# A nanobody against an ArnR1-like winged helix protein

The target was an archaeal protein containing an ArnR1-like winged helix-turn-helix domain. Its binding site lay mainly on two helical stretches.

Target sequence: MTRSKSPPPSKAAERLMEYLDIIKMAQDQRGKALWYDIYRRAGNQYQTDSMIQYLQDNGLIGGNKEEGYHMTEKGHTWHDILKKHRDLVGVLTRELSGDRRKEW

Starting nanobody sequence: EVQLVESGGGLVRAGGSLRLSCAASLRSSTLSIRGMGWFRQDPGKEREFVAAIIWSSGSTSYPDSVKGRFTISKDNARNAVYLQMNNLKPEDTAVYYCAVDASDGDPPEEFNYWGQGTQVTVSS

Predicted starting complex, target first:
């Protein structure tokens, strides 16, 4: 079920943010995310392996299944950028739809 | 865009085997295959996941209903996948669809291009 070769840019950014959130939430105290801990959050094996492959190919995570995965410096940078983008969109959406109507 | 050509379906007795094939033709030089898989569907029912393979790593996944009986494999040179179906049961009767996860660099989403399907019928 797809009608497009690629998603809109905002959807691609949200998906990447979700992936990096999953890695961050799966990390232990040393910053290592084991495959199973990623799997528990991703939901199925294909999505887990596909996500990991994408993140590794783009240099956003390092490591391997045996030793665990970690977010690289590039991964942290992109995660911070994407989080600020999401926060800004949230603020703008509330500003446009929110309490102004009630003051009138 | 991606074109998918499935083959290998047919009629087989319970306990028998079939091998399905699917070849992908990529129409864009910016697209690459990240994974391919097989799904199946009975009339009036929802489509069921059967098998998938990650293109670069070769990692495979299956639901419990087919584990140990079905094997997915790939041929990188031909952009093709195969489904070896052993010990077939009447409940495996369905239209089998090939699917591909292809992208031009965006994060993965689920399978976005689909074949037209090939009928597999397993008689008792």
């Amino acid at each position: 079920m797809t009608r497009s070769k690629s998603p809109p840019p905002s959807k691609a950014a949200e998906r990447l943010m979700e992936y990096l959130d999953i890695i961050k939430m799966a990390q232990d105290q040393r910053g290592k995310a084991l495959w199973y801990d990623i799997y528990r959050r991703a939901g199925n094996q294909y999505q887990t392996d596909s996500m990991i492959q994408y993140l590794q190919d783009n240099g956003l995570i390092g490591g391997n299944k045996e030793e665990g995965y970690h977010m690289t410096e590039k991964g942290h940078t992109w995660h911070d950028i994407l989080k600020k983008h999401r926060d800004l969109v949230g603020v703008l959406t509330r500003e446009l739809s929110g309490d102004r109507r009630k003051e009138w | 865009e991606v074109q998918l050509v499935e083959s290998g379906g047919g009629l087989v007795r319970a306990g028998g085997s079939l091998r399905l094939s699917c070849a992908a033709s990529l129409r864009s030089s910016t697209l690459s295959i990240r994974g391919m898989g097989w799904f199946r569907q009975d009339p009036g029912k929802e489509r069921e996941f059967v098998a998938a393979i990650i293109w670069s790593s070769g990692s495979t996944s299956y639901p419990d209903s087919v584990k140990g009986r079905f094997t997915i494999s790939k041929d990188n040179a031909r952009n093709a996948v195969y489904l070896q179906m052993n010990n077939l049961k009447p409940e495996d009767t369905a239209v089998y669809y090939c699917a591909v996860d292809a992208s031009d660099g965006d994060p993965p989403e689920e399978f976005n291009y689909w074949g037209q399907g090939t009928q597999v019928t397993v008689s008792s």

All structures and binding effects described here were computed, not measured in a laboratory. Numbering runs sequentially along each chain and follows no antibody scheme.

In the starting model, the binder's CDR2 loop lay against target Gln45, Tyr46, Asp49, Ser50 and Gln53. Its CDR3 loop shared target Tyr46 and Ser50 and extended across target Tyr54 to the other helical stretch, which carried Ala12, Arg15, Leu16 and Tyr19.

## The CDR2 and CDR3 footholds

Round 1 brought Ser61Gly + Ala102Asp + Pro107Asp, and predicted affinity fell far below that of the start. Binder Pro107 had nestled among target Ala12, Arg15, Leu16, Tyr19 and Tyr54. Binder Ser61 had rested on target Gln45, while Ala102 had no regular partner. The variant could not be placed reliably and was dropped. A carboxylate in the proline's largely nonpolar niche was a plausible cause, although it was not tested alone.

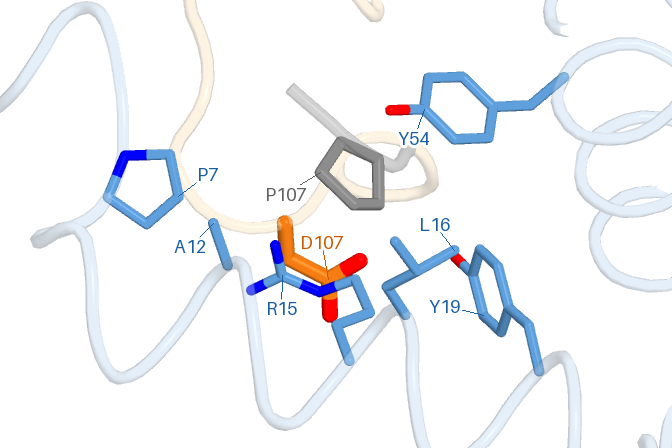
Pro107Asp overlaid on the earlier pose near target Ala12, Arg15, Leu16, Tyr19 and Tyr54, with the old side chain gray, the new one orange and target residues blue. Here and below, any dashes link polar atoms that lie close in one sampled model; the text counts only contacts that most of the models share.

In round 2, the model returned improved binding for Ser56Gly + Ser61Tyr + Tyr113Glu. Where serine had met only target Gln45, binder Tyr61 lay across target Gln45, Tyr46 and Asp49 and hydrogen-bonded to that aspartate. A tyrosine can cover a helix surface while still offering a hydroxyl to an acid. Binder Glu113 exchanged a faint contact with target Lys5 for packing and a hydrogen bond at the backbone of target Ser4. Meanwhile, binder positions 56, 59 and 60 lost their hydrogen bonds to target Gln53, Asp49 and Gln45, respectively. All three replacements were carried forward.

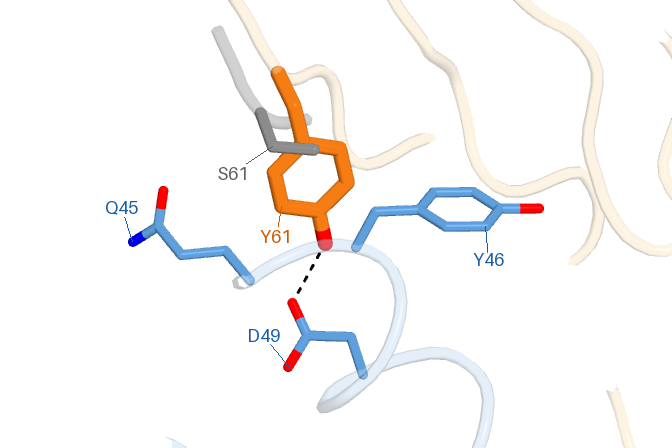
Ser61Tyr beside target Gln45, Tyr46 and Asp49.

When round 3 introduced Gly35Lys + Glu109Asp + Glu113Leu, modelled binding became far looser than in the best design so far. Binder Gly35, in CDR1, had just grazed target Tyr46, and a lysine may have been too large there. Aspartate shortened the side chain that had formed a salt bridge with target Arg15, and leucine could not repeat the glutamate's hydrogen bond to target Ser4. No dependable complex emerged to separate these possibilities, and the set was discarded.

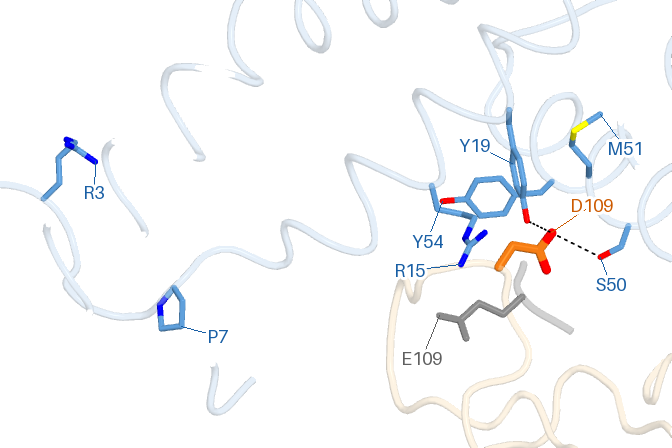
Glu109Asp with target residues including Arg15, Tyr19 and Tyr54.

For Pro108Phe + Glu110Asp + Asn112Asp, in round 4, the computed verdict was strongly unfavorable. Binder Pro108 had fitted against target Tyr19, Ser50 and Tyr54, with its backbone hydrogen-bonded to that Tyr19. Binder Glu110 had bonded to target Asn44, while Asn112 only skimmed the target's N-terminus. Phenylalanine may have crowded the tyrosines or relaxed a turn held by proline, but the variant's position was too uncertain to tell. Nothing was kept.

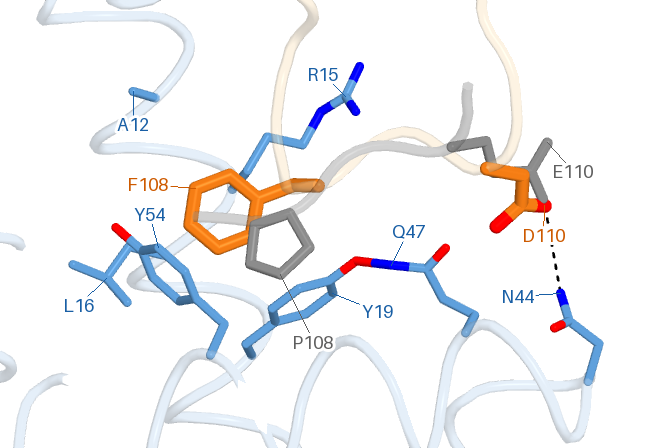
Pro108Phe + Glu110Asp with target residues including Tyr19, Asn44, Gln47 and Tyr54.

## Target Tyr46 and the edges of the site

Engineered into the best design so far in round 5, Gly56Ser + Tyr61Lys + Phe111Leu greatly loosened predicted binding. Serine merely restored the starting residue near target Gln53. The other replacements each removed a binder ring that had leaned on target Tyr46, and no credible binding geometry remained. Lysine might in principle have paired with target Asp49, but the lost aromatic surface may have mattered more. The variant was set aside.

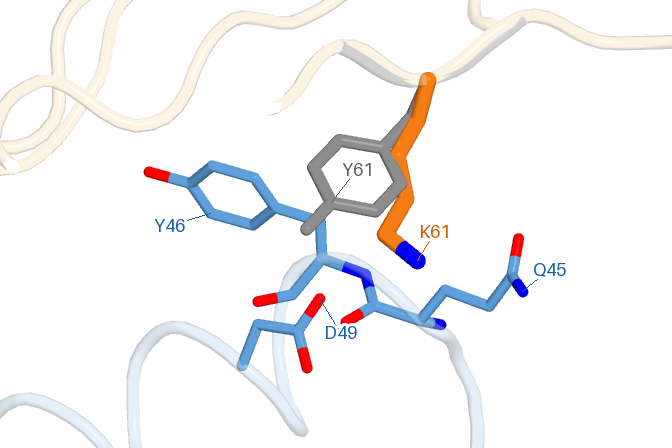
Tyr61Lys superimposed on the earlier pose beside target Gln45, Tyr46 and Asp49.

Round 6 set Ala52Leu + Ile54Leu + Pro108Gln against the best design so far, and predicted binding was far weaker. Binder Ala52 had sat against target Tyr46, and binder Ile54 against target Tyr46, Asp49 and Ser50. Extra bulk at position 52, or a flexible polar chain replacing the proline by target Tyr19 and Tyr54, could have spoiled the fit. The variant gave no trustworthy structure and went no further.

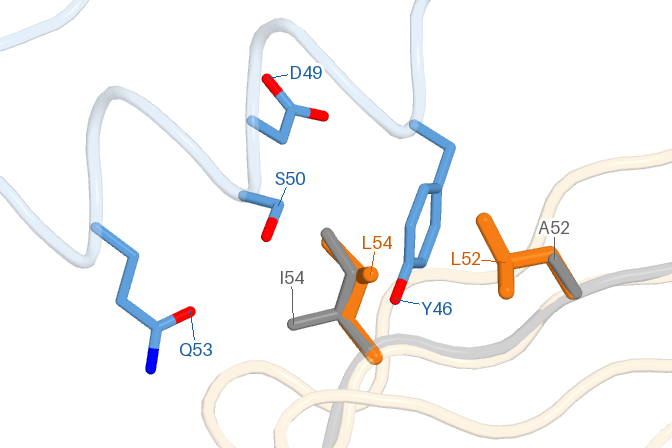
Ala52Leu + Ile54Leu overlaid on the earlier pose with target Tyr46, Asp49, Ser50 and Gln53.

Round 7 brought the reversion Glu113Tyr, and predicted affinity was roughly maintained. The hydrogen bond to the backbone of target Ser4 disappeared, the tyrosine found no lasting partner, and binder Asp106 left target Ala12. These contacts therefore seemed dispensable, which pointed to the changes at binder positions 56 and 61 as the likelier source of the gain in round 2. The best design so far retained Glu113.

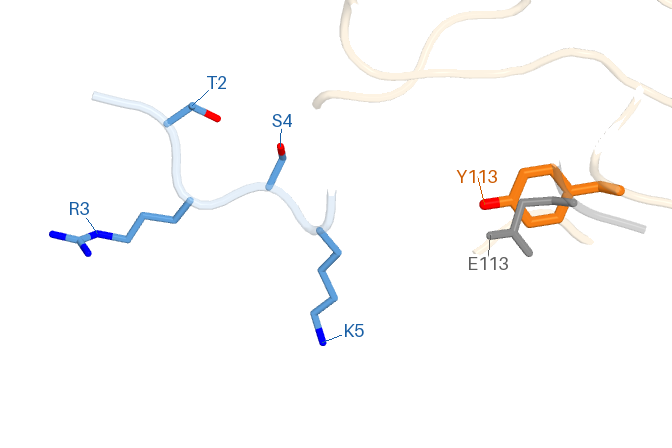
Glu113Tyr near target Thr2, Arg3, Ser4 and Lys5.

In round 8, the model returned severely impaired binding for Ile54Glu + Asp101Thr + Glu109Gln. Glutamate put a negative charge where isoleucine had touched target Asp49, inviting repulsion. The other replacements removed the binder carboxylates that had hydrogen-bonded to target Tyr46 and paired with target Arg15. Without a reliable pose, the loss could not be apportioned, and none was adopted.

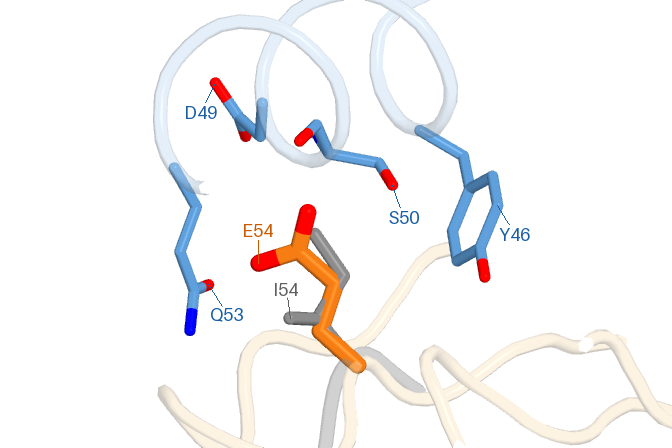
Ile54Glu laid onto the earlier pose among target Tyr46, Asp49, Ser50 and Gln53.

When round 9 introduced Ala52Ile + Asp101Trp + Phe111Arg, expected binding became much looser. All three original binder residues had met target Tyr46, the alanine and phenylalanine by packing and the aspartate by a hydrogen bond. Two bulkier side chains and a new positive charge probably disrupted the enclosure around that ring. The variant found no convincing placement and was dropped.

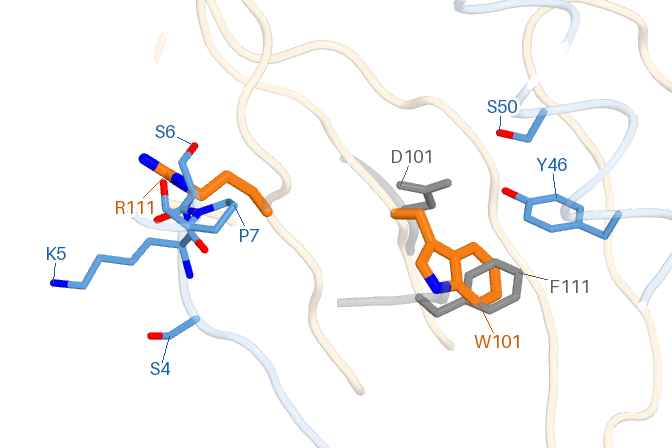
Asp101Trp + Phe111Arg overlaid on the earlier pose with target Tyr46, Ser50 and the stretch from Ser4 to Pro7.

For Glu110Ile, in round 10, the computed verdict was neutral. The glutamate's hydrogen bond to target Asn44 gave way to isoleucine packing against target Tyr46 and Gln47. The binder also shifted, and its Asp104 lost a hydrogen bond to target Ser6. New nonpolar contact may have roughly offset the polar losses. Glu110 stayed.

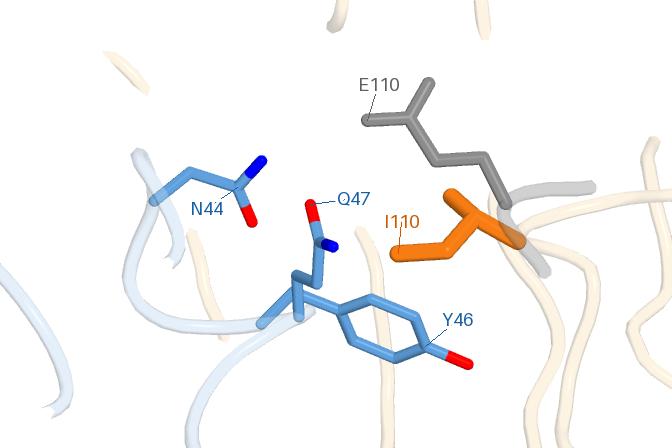
Glu110Ile beside target Asn44, Tyr46 and Gln47.

Built into the best design so far in round 11, Asp101Phe sharply loosened predicted binding. The binder's aspartate had hydrogen-bonded to target Tyr46, whereas the phenylalanine variant had no well-defined pose and was rejected. This single replacement isolated position 101 as sensitive. A need for a small hydrogen-bonding acid would also fit the rounds that put threonine and tryptophan there.

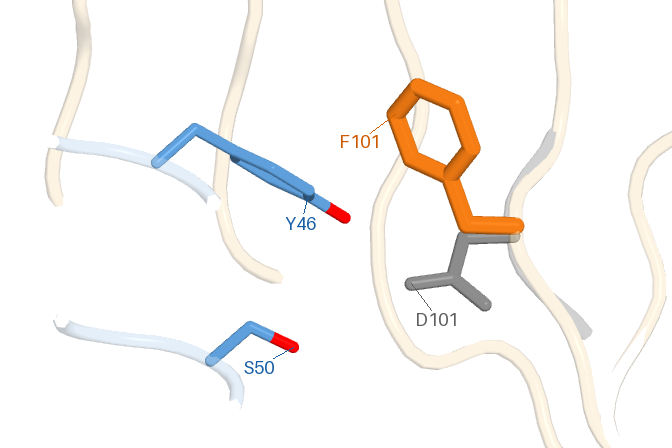
Asp101Phe superimposed on the earlier pose beside target Tyr46 and Ser50.

## CDR2 along the target helix

Round 12 compared Gly56Lys with the best design so far, and predicted binding was stronger. Glycine had only brushed target Gln53, but lysine lay along it and formed a salt bridge with target Asp57. Its long chain apparently supplied both packing surface and the reach to meet an acid one helical turn further on. Although binder Asp106 lost contact with target Pro7, Lys56 was carried forward.

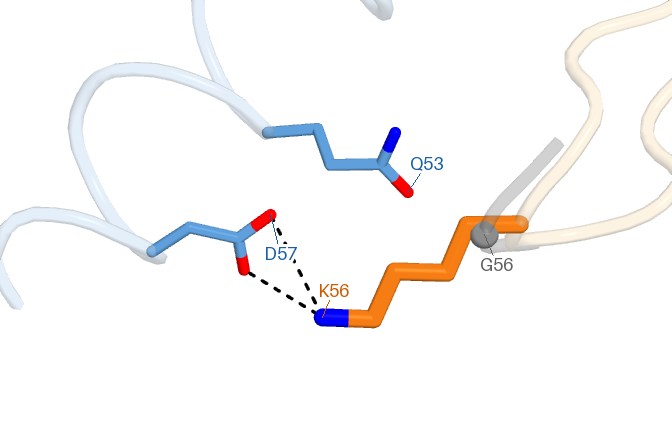
Gly56Lys beside target Gln53 and Asp57.

Round 13 brought Ile54Tyr + Lys56Ile + Asp104Tyr, and predicted affinity worsened. The tyrosine at binder position 54 still touched target Tyr46 and Ser50 but traded Asp49 for Gln53. Binder Ile56 lost both the salt bridge and the packing that lysine had made. Binder position 104, previously unengaged, now lay along target Arg3 to Ser6 and hydrogen-bonded to the Ser4 backbone. Binder Ala102 and Asp106 also gained polar links to target Arg3, and binder Asp101 packed against target Tyr46. These gains, mostly at the N-terminus, seemingly could not offset the CDR2 changes, and the set was dropped.

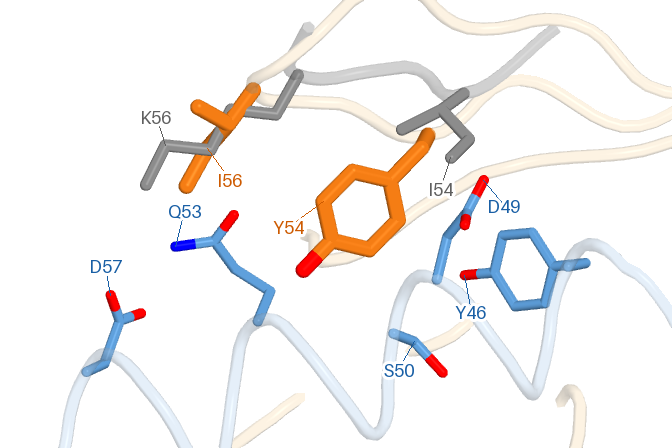
Ile54Tyr + Lys56Ile with target Tyr46, Asp49, Ser50, Gln53 and Asp57.

In round 14, the model returned greatly impaired binding for Lys56Ser + Tyr61Ser + Glu109Phe. The replacements removed the charges paired with target Asp57 and Arg15, along with the ring covering target Gln45, Tyr46 and Asp49. No secure pose resulted, and nothing was retained. Both serines had been compatible with a pose in the starting design, so the bulky phenylalanine may have contributed.

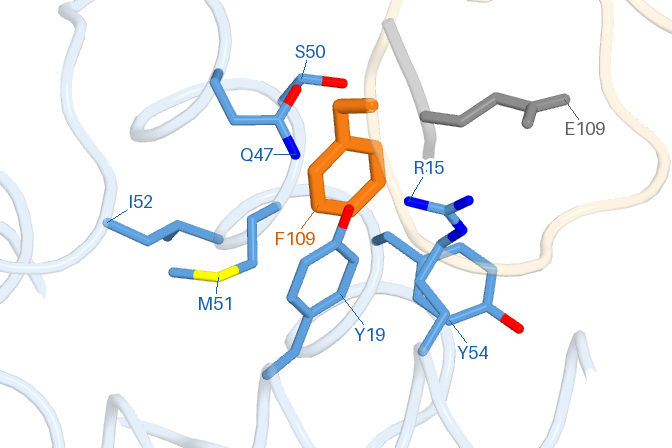
Glu109Phe overlaid on the earlier pose with target residues including Arg15, Tyr19, Ser50 and Tyr54.

## Packing across the two helical stretches

When round 15 introduced Pro107Val, modelled binding became looser. Valine touched the same target residues as proline: Ala12, Arg15, Leu16, Tyr19 and Tyr54. Nearby, however, binder Gly105 lost its backbone hydrogen bond to target Tyr54 and binder Pro108 left target Ser50, while binder Glu110 gained contact with target Gln47. Proline probably shaped the loop as well as filling the niche, and it was kept.

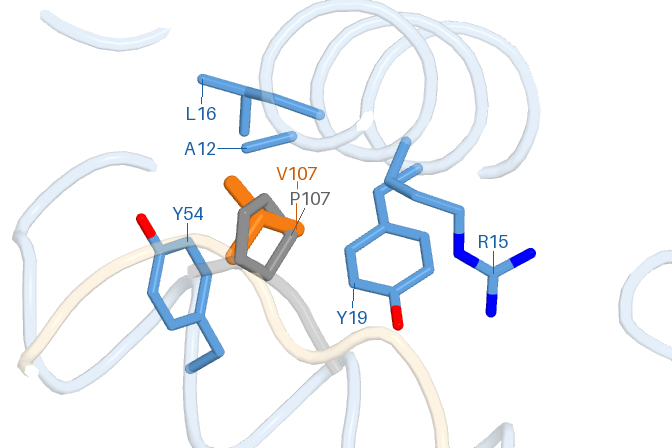
Pro107Val among target Ala12, Arg15, Leu16, Tyr19 and Tyr54.

For Ile54Leu + Glu109Ser + Glu113Tyr, in round 16, the computed verdict was favorable. Binder Leu54 met target Tyr46, Asp49 and Ser50, just as isoleucine had. Binder Ser109 stayed against target Arg15 without the salt bridge, and by this stage position 113 made no persistent contact with either side chain. The contacts did not explain the gain, but they showed that the bridge was not required. All three replacements were kept.

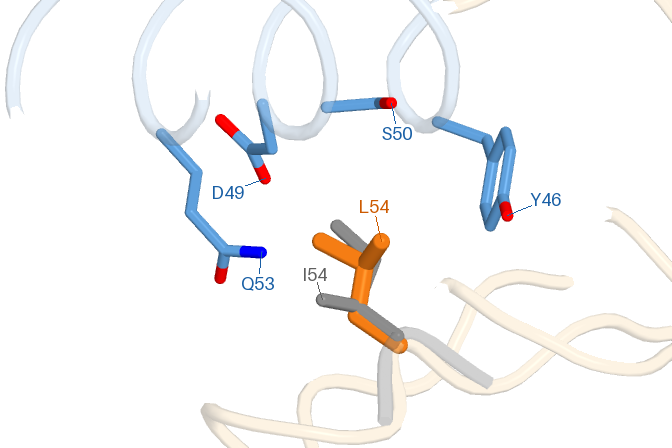
Ile54Leu beside target Tyr46, Asp49, Ser50 and Gln53.

## The interface as a whole

Round 16 gave the best design overall, differing from the start by Ile54Leu + Ser56Lys + Ser61Tyr + Glu109Ser. It was predicted to bind far better than the starting nanobody, with moderate confidence in its modelled interface.

Final nanobody sequence: EVQLVESGGGLVRAGGSLRLSCAASLRSSTLSIRGMGWFRQDPGKEREFVAAILWKSGSTYYPDSVKGRFTISKDNARNAVYLQMNNLKPEDTAVYYCAVDASDGDPPSEFNYWGQGTQVTVSS

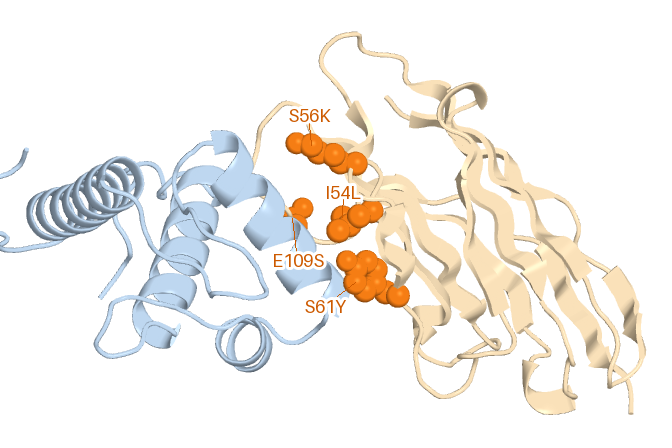
The whole final complex, with the target pale blue, the binder pale orange and the side chains that differ from the start as orange spheres.

The predictions favored a binder that surrounded target Tyr46 with a small Ala52, an aliphatic Leu54, aromatic Tyr61 and Phe111, and a hydrogen-bonding Asp101. Of these, only Asp101 was tested alone. Along the same helix, binder Tyr61 offered a hydroxyl to target Asp49, and a long, positive Lys56 reached target Asp57. In CDR3, Pro107 and Pro108 supplied compact, rigid packing against target Tyr19 and Tyr54, and even valine fell short at position 107.

The predictions argued against a bulky hydrophobic residue at binder position 101 and against replacing Pro107. Less certainly, because the changes came in groups, they disfavored enlarging Ala52, putting an acid or a ring at position 54, replacing Pro108, or removing the rings at positions 61 and 111. Positions 110 and 113 tolerated some change, and position 109 accepted serine, although groups containing aspartate, glutamine or phenylalanine there fared poorly. Overall, the predictions rewarded a close fit to the helices more than added contacts with the target's N-terminus.